# Shaping a minibinder for a CENP-V/GFA domain

A proline, the second of two in a row, sits on a target loop facing the first helix of an 81-residue minibinder. The target is a CENP-V/GFA domain-containing protein from Pseudomonadota.

Target sequence: MTTYPGSCHCGAIKIAYTTDKAPEAMRVGRCACSFCRRHGARTSGDPAGSVEFRAEPGSLSRYRFGLGITDYLLCAKCGTYVGAVMPDDNGQESGQLGIVNVNSLDIRDTFDPAPPLHVYDGEDEARRRARRRKFWMKTTVIA

Starting binder: MSRENLRNHVQYLLRRVEKIKPLEDQKTYAKYLLDDLEFEEPDKEIEEIFKEVQKNLRKFLKNGDREEIIEFLREAIEKLQ

Modelled complex:
Amino acid sequence: MTTYPGSCHCGAIKIAYTTDKAPEAMRVGRCACSFCRRHGARTSGDPAGSVEFRAEPGSLSRYRFGLGITDYLLCAKCGTYVGAVMPDDNGQESGQLGIVNVNSLDIRDTFDPAPPLHVYDGEDEARRRARRRKFWMKTTVIA
Amino acid sequence: MSRENLRNHVQYLLRRVEKIKPLEDQKTYAKYLLDDLEFEEPDKEIEEIFKEVQKNLRKFLKNGDREEIIEFLREAIEKLQ
Repeated sequence: MTTYPGSCHCGAIKIAYTTDKAPEAMRVGRCACSFCRRHGARTSGDPAGSVEFRAEPGSLSRYRFGLGITDYLLCAKCGTYVGAVMPDDNGQESGQLGIVNVNSLDIRDTFDPAPPLHVYDGEDEARRRARRRKFWMKTTVIA
Repeated sequence: MSRENLRNHVQYLLRRVEKIKPLEDQKTYAKYLLDDLEFEEPDKEIEEIFKEVQKNLRKFLKNGDREEIIEFLREAIEKLQ
């Protein structure tokens, strides 16, 4: 297991992405939704890995839209989108799941500029939670 | 899943497989695409090629034939134009 560090632009939110995958073997994709496209986000998750988002007091913004089951994590100081979490998977063993925006990792420049584009807009809540249980990872948010 | 969306996925896999990388890593990317497709429903016009992609990814995971999968991916991209 290796921990890959990152942060928002101003440093108020620190990221620790822990995985046994080398950067060239990481699963990276893009979401076609209008929020993710505005940010140019490239996201990664590893169900055998984990991510920690550690925010200075007052520096974490949580944005929700659509189905309302996802907190999109932004820095309240610099506006950087650092990752997303699905809190409380309705009592499932998986717990809080999330993904990291790899644009905020120190190794960001090692990733393909155009990883696969995924269209999720047609998913209902049950289908979205089922997919995330397979691909998303244990996530801790310390704010 | 649209024709363009499947084409983009296949194009990405082709780029990863064509880079000089261990076969193990090439199989990992093929598995990622196969797993992604599990949660997709193809548009009617691409149902046949969608199934062909799944079949050839499974074949590659078994036999590791690098040249065979590259040839297939190129053919699939042309069918998905």

Every structure and binding outcome here is a prediction from a modelled interface, not a measurement. Target residues are marked as such; all others are the binder's. Each mutant is made from the current lead, initially the starting binder.

## H9S and F39V

Would swapping the current lead for the H9S, F39V mutant improve predicted binding?

Result: No, a large setback. His9 in helix 1 rests against target Pro116 and His118, and Phe39 in helix 2 against target Arg131, Lys134 and Phe135. The mutant cannot be placed reliably, perhaps because smaller side chains cover too little surface.

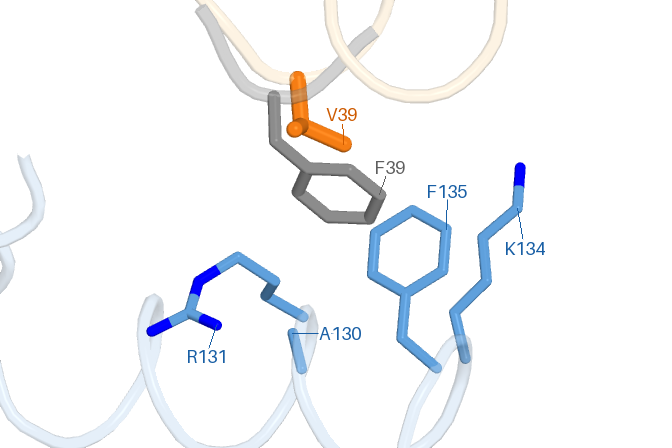
F39V, overlaid on the earlier pose near target Arg131 and Phe135, with the old side chain gray, the new orange and target residues blue. These views use one predicted model apiece and draw its polar contacts as dashes; some don't hold up in repeat predictions, and the text doesn't count them.

## E38I

What is the predicted impact of E38I on binding strength?

Result: It decreases sharply. Glu38 in helix 2 forms a salt bridge with target Lys134. Uncharged isoleucine finds no lasting partner, and His9 also loses touch with target His118.

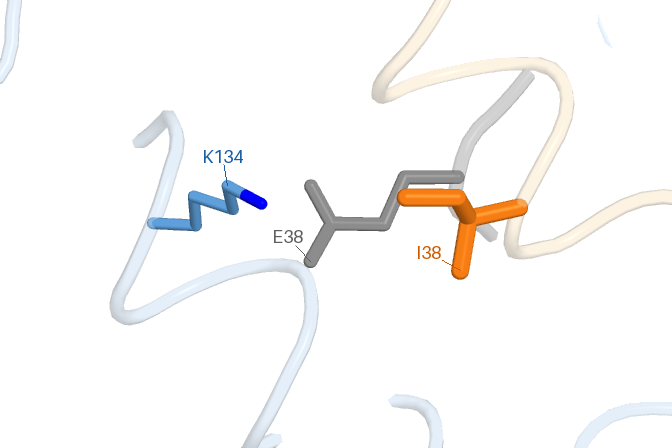
E38I beside target Lys134.

## R15M and R16L

Is the R15M, R16L mutant predicted to improve on the current lead?

Result: No, a long step backward. From helix 1, Arg15 pairs with target Asp112 and hydrogen-bonds to the backbone of target Ala114, while Arg16 bonds to that of target Glu24. Neither hydrophobic replacement can donate such bonds, and no dependable pose emerges.

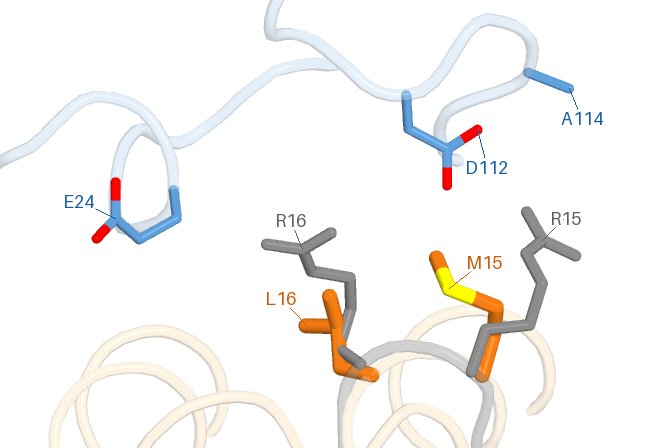
R15M and R16L with target Glu24, Asp112 and Ala114.

## Y29Q

In which direction is Y29Q expected to shift affinity?

Result: Upward, and this mutant becomes the current lead. Tyr29 in helix 2 leans on target Ala25 and bonds to the backbone of target Glu24. Glutamine bonds to the backbone of target Glu24, Ala25 and Met26, suggesting that a flexible amide suits this loop. The binder's Asp25 also settles against target Ala25, though near the like charge of target Glu24.

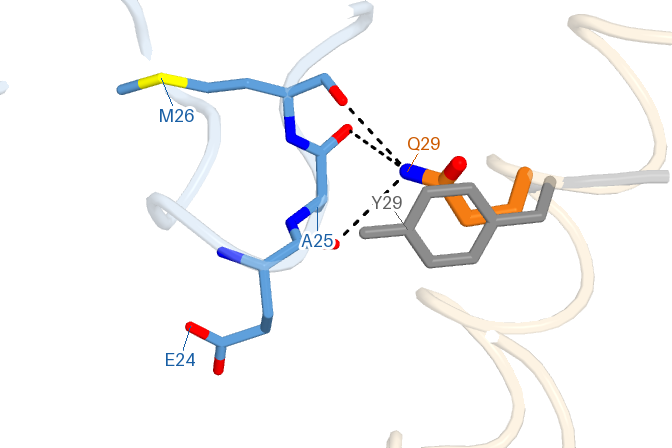
Y29Q with target Glu24, Ala25 and Met26.

## D36S and F39M

Would adopting D36S and F39M improve modelled binding?

Result: No, a setback. Asp36 in helix 2 forms a salt bridge with target Arg27 and touches target His118; serine offers only a hydrogen bond to that arginine. Met39 keeps target Arg131 and Phe135 but loses target Arg127 and Lys134, and Glu38's bridge disappears. Either edit could be responsible.

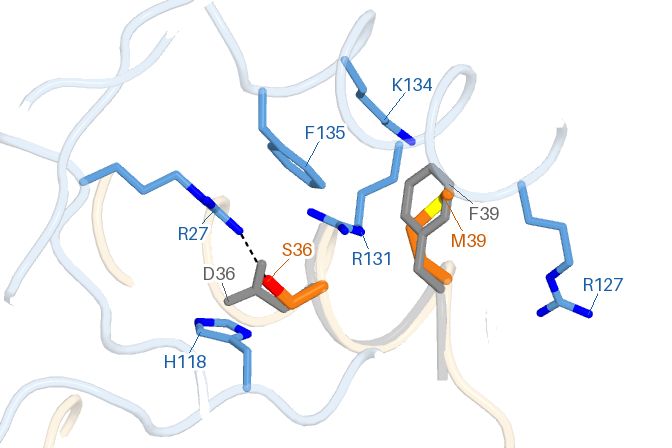
D36S and F39M with target Arg27, His118, Arg131 and Phe135.

## R16Q and Q29R

How do R16Q and Q29R affect computed binding strength?

Result: It falls steeply. Gln16 gives up the backbone bond to target Glu24 and merely grazes target Asp112. Arg29 still bonds to target Glu24 and Met26 but only rests against target Ala25, which the binder's Asp25 no longer touches.

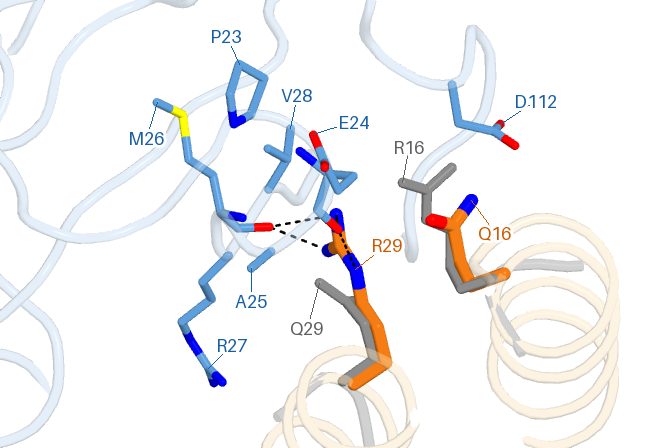
R16Q and Q29R with target Glu24, Ala25, Met26 and Asp112.

## R15H

Is R15H predicted to do better than the current lead?

Result: No, much worse. Histidine hardly reaches target Asp112 and loses the bond to target Ala114, probably because it is shorter and mostly neutral. Ile20 also leaves target Glu24, and Gln29 loses its bond to target Ala25.

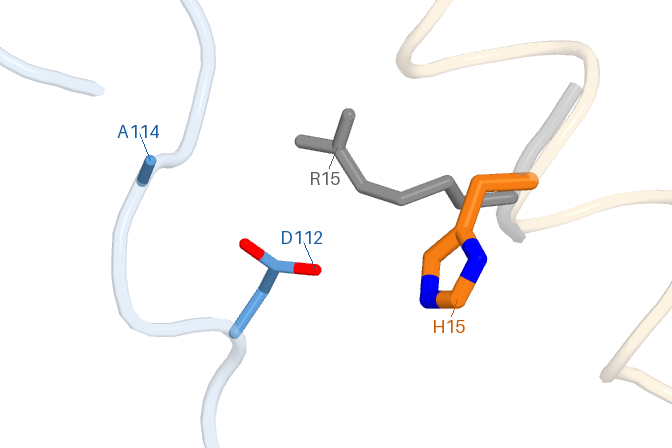
R15H with target Asp112 and Ala114.

## E38R and F39N

Which way do E38R and F39N move predicted affinity?

Result: Downward. Arg38 reverses the charge that paired with target Lys134 and finds no stable contact. Asn39 only brushes that lysine, giving up phenylalanine's broad packing. Asp35 switches its salt bridge from target Lys134 to target Arg27, apparently too little compensation.

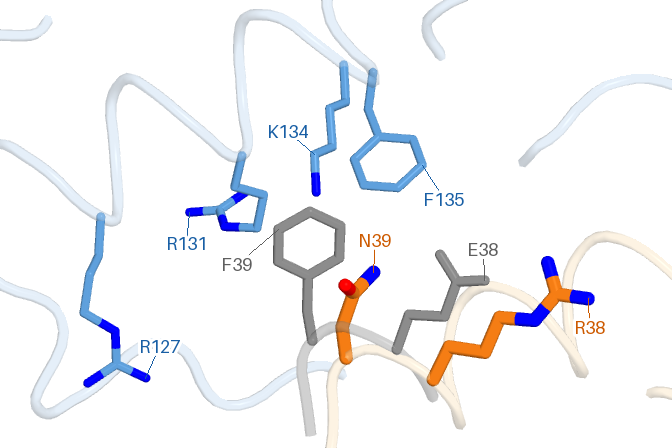
E38R and F39N with target Arg131, Lys134 and Phe135.

## R15W and D25A

Would trading the current lead for the R15W, D25A mutant improve expected binding?

Result: No, a major setback. Tryptophan lies against target Asp112 without arginine's salt bridge or backbone bond. Alanine at binder position 25 removes a like charge near target Glu24 but makes little contact. Gln29's bond to target Ala25 and Asp35's bridge to target Lys134 also go.

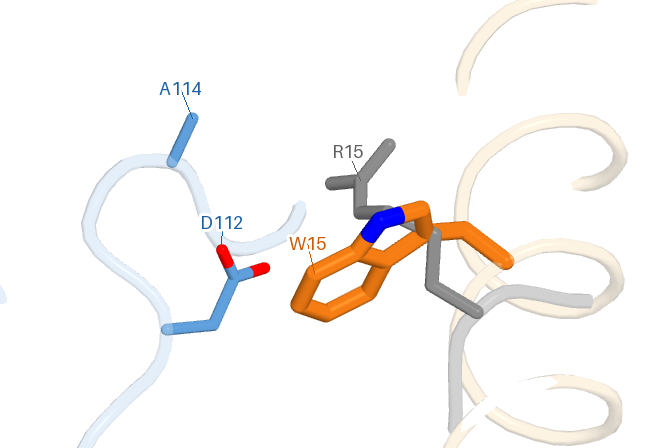
R15W with target Asp112 and Ala114.

## Y12M

What does Y12M do to modelled binding strength?

Result: It decreases greatly. Tyr12 in helix 1 lies across target Asp112, Pro115 and Pro116; with methionine, the binder's placement becomes uncertain. Aromatic rings stack well on prolines, and a flexible chain is probably a poor substitute.

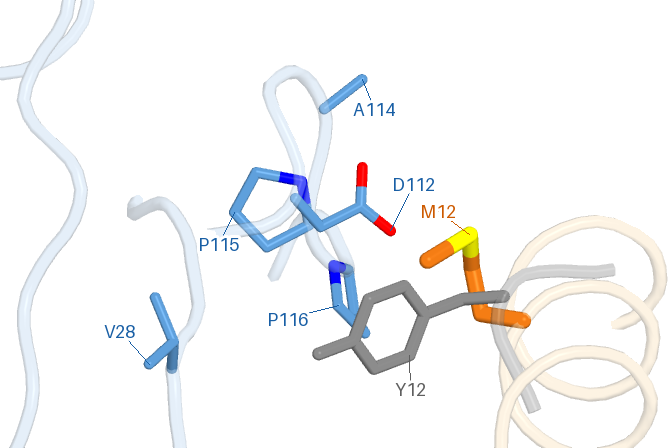
Y12M with target Asp112, Pro115 and Pro116.

## R15Q and F39Y

Are R15Q and F39Y together a predicted improvement?

Result: No, a big step backward. Gln15 hydrogen-bonds to target Asp112 but lacks the charge and misses target Ala114. Tyr39 preserves phenylalanine's packing, though its backbone no longer bonds to target Arg127. Given R15H, losing arginine is the likelier cause.

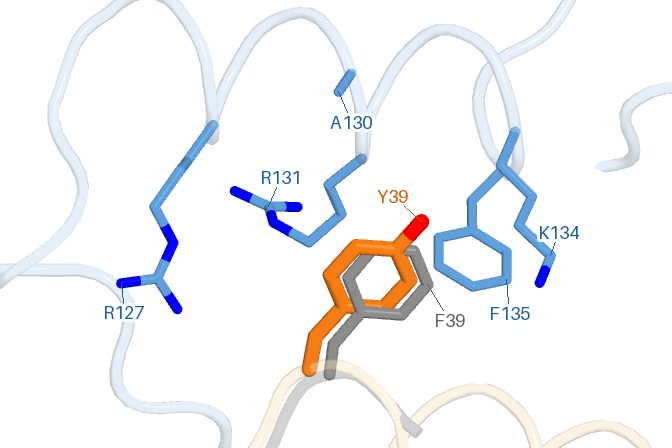
F39Y with target Arg127, Arg131, Lys134 and Phe135.

## Y12W and Y32Q

In which direction do Y12W and Y32Q shift computed affinity?

Result: Far downward. Tyr32 in helix 2 bonds to the backbone of target Ala25 and nestles against target Met26 and Arg27. Glutamine removes that ring, while tryptophan enlarges the one facing the target prolines. No trustworthy pose remains to explain the drop.

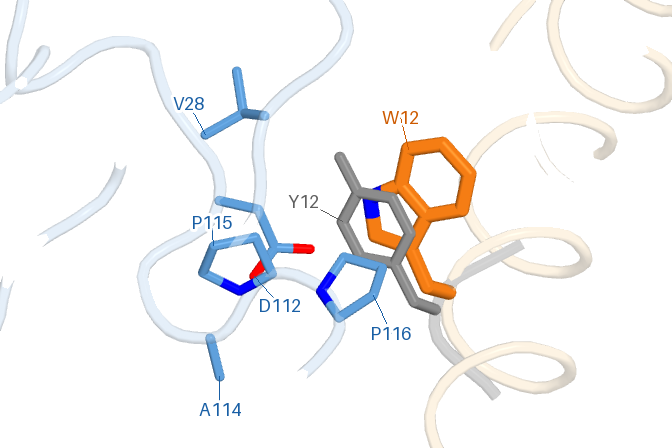
Y12W with target Asp112, Pro115 and Pro116.

## Y32R

Would switching to the Y32R mutant improve predicted binding?

Result: No, a severe setback. This edit alone leaves the binder without a convincing pose. The ring's fit against target Met26 and Arg27 probably matters, and that arginine may also repel the new positive charge.

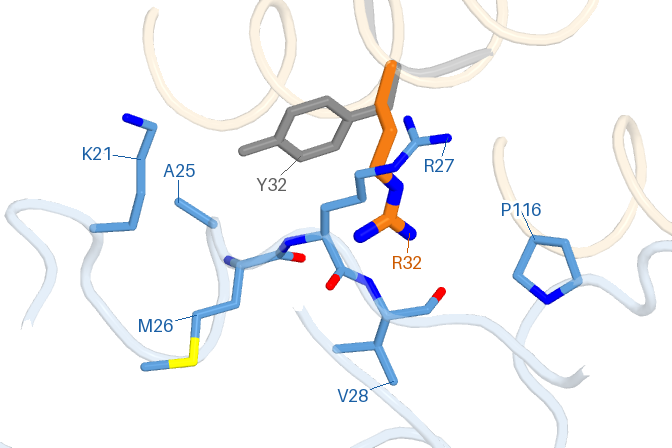
Y32R, overlaid on the earlier pose near target Ala25, Met26 and Arg27.

## N5T and D36S

What impact are N5T and D36S expected to have on binding strength?

Result: It decreases. Position 5 in helix 1 only skims target Leu117 with either side chain. Ser36 again trades the salt bridge with target Arg27 for a hydrogen bond and leaves target His118, making it the likelier culprit, though it is not tested alone.

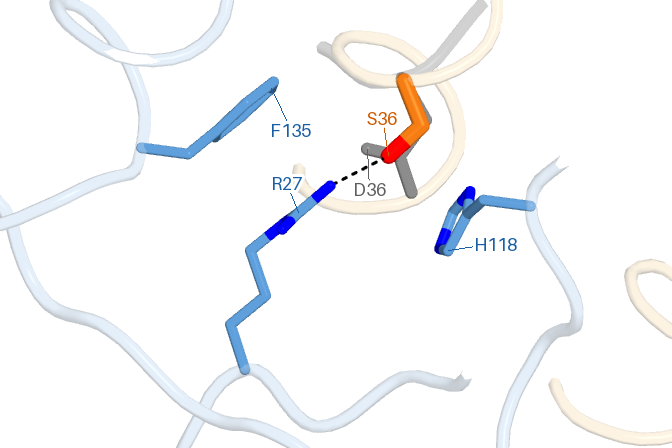
D36S with target Arg27 and His118.

## N8D and F39M

Is the N8D, F39M mutant predicted to beat the current lead?

Result: Yes, an improvement, and both edits carry forward. Asn8 in helix 1 has no regular partner, whereas aspartate forms a salt bridge with target Arg30 and bonds to the backbone of target Leu117. Met39 retains only target Arg131 and Phe135, Asp35 leaves target Lys134, and Gln29 loses its bond to target Ala25. Asp8 plausibly outweighs these losses, but no mutant isolates it.

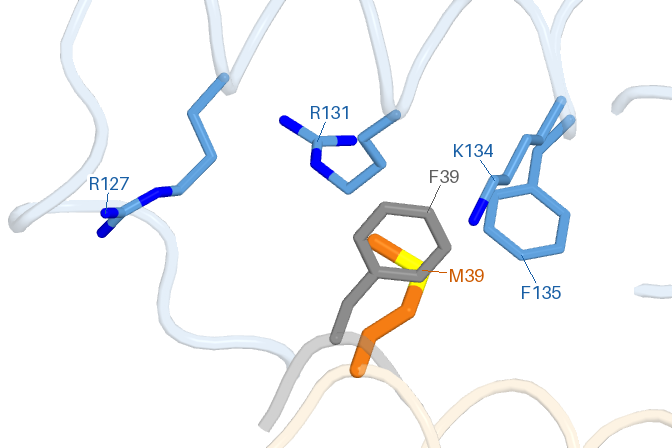
F39M with target Arg127, Arg131, Lys134 and Phe135.

## R15K and D36I

Which way is affinity predicted to move with R15K and D36I?

Result: Sharply downward. Lysine keeps the bridge to target Asp112 but misses the backbone of target Ala114. Ile36 touches target His118 but cannot pair with target Arg27. Asp8 also loses target Arg30, and Gln29 trades its bond to target Glu24 for one to target Ala25.

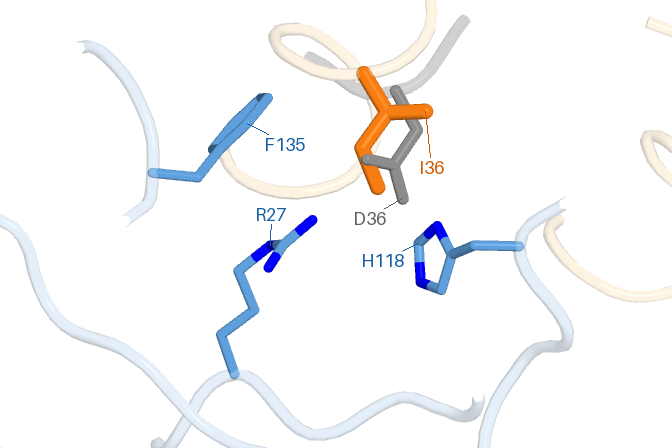
D36I with target Arg27 and His118.

## Y12F and R15T

Would replacing the current lead with the Y12F, R15T mutant improve computed binding?

Result: No, a large setback. Phe12 keeps tyrosine's packing partners, but Thr15 makes no sustained contact, which points toward position 15. Asp8 also loses its hold on target Arg30 and Leu117, and Gln29 its bond to target Met26.

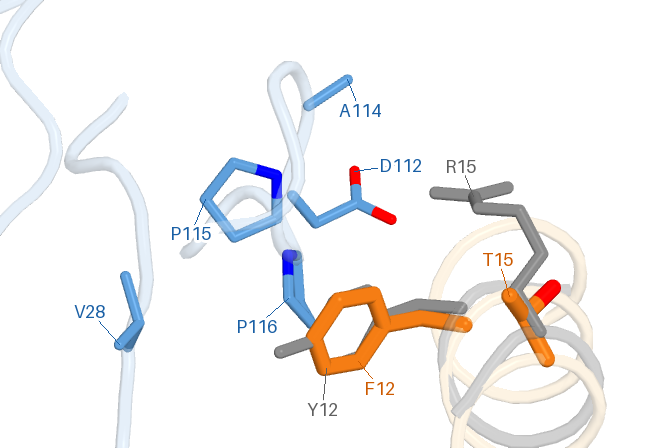
Y12F and R15T with target Asp112, Ala114, Pro115 and Pro116.

## R16M and L23A

How do R16M and L23A change predicted binding strength?

Result: It increases, and this mutant becomes the current lead. By now Arg16 only grazes target Glu24, whereas methionine settles against target Asp112. Position 23 in helix 2 has no steady contact before or after. The added packing may explain the gain, although an indirect effect of Ala23 is possible.

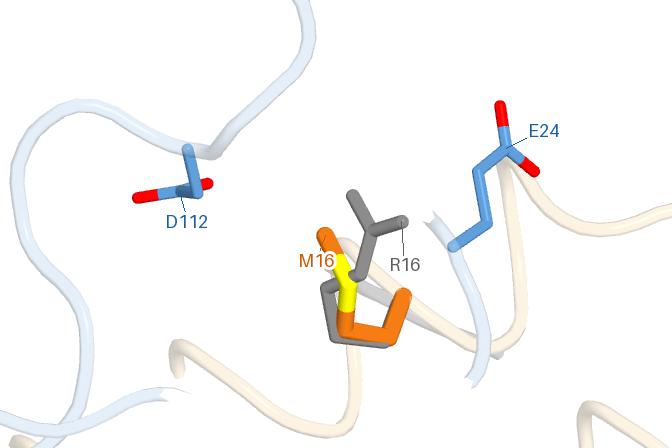
R16M with target Glu24 and Asp112.

## The resulting design

The best design carries N8D, R16M, L23A, Y29Q and F39M. It is predicted to bind far better than the start, with a confidently modelled interface.

Final binder: MSRENLRDHVQYLLRMVEKIKPAEDQKTQAKYLLDDLEMEEPDKEIEEIFKEVQKNLRKFLKNGDREEIIEFLREAIEKLQ

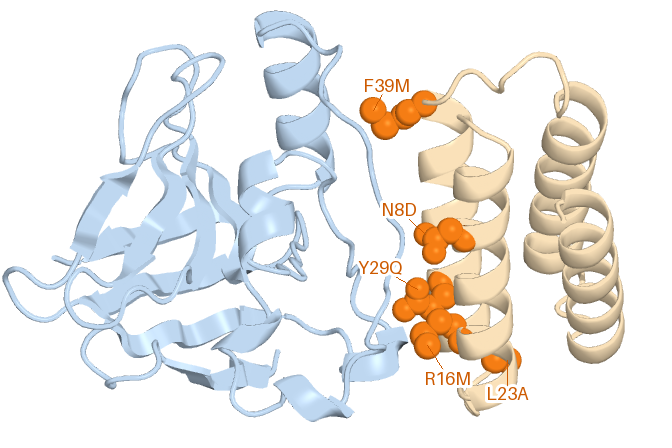
The whole final complex, target pale blue and binder pale orange, with side chains that differ from the start as orange spheres.

## What this target wants

On helix 1, the predictions favor tyrosine at 12 over target Pro115 and Pro116, and arginine at 15, the only residue tried there that bonds to both target Asp112 and the backbone of target Ala114. Aspartate at 8, facing target Arg30, and methionine at 16 look useful, though each arrives with another edit.

On helix 2, they favor glutamine at 29 for the target's loop backbone, tyrosine at 32 against target Met26 and Arg27, and aspartate at 36 to pair with that arginine. Phenylalanine or methionine at 39 can cover target Arg131 and Phe135. Glutamate at 38 seems worth keeping, although its salt bridge is absent from the final model.

The predictions discourage replacing Arg15, removing the rings at 12 or 32, and giving up the negative charges at 36 or 38.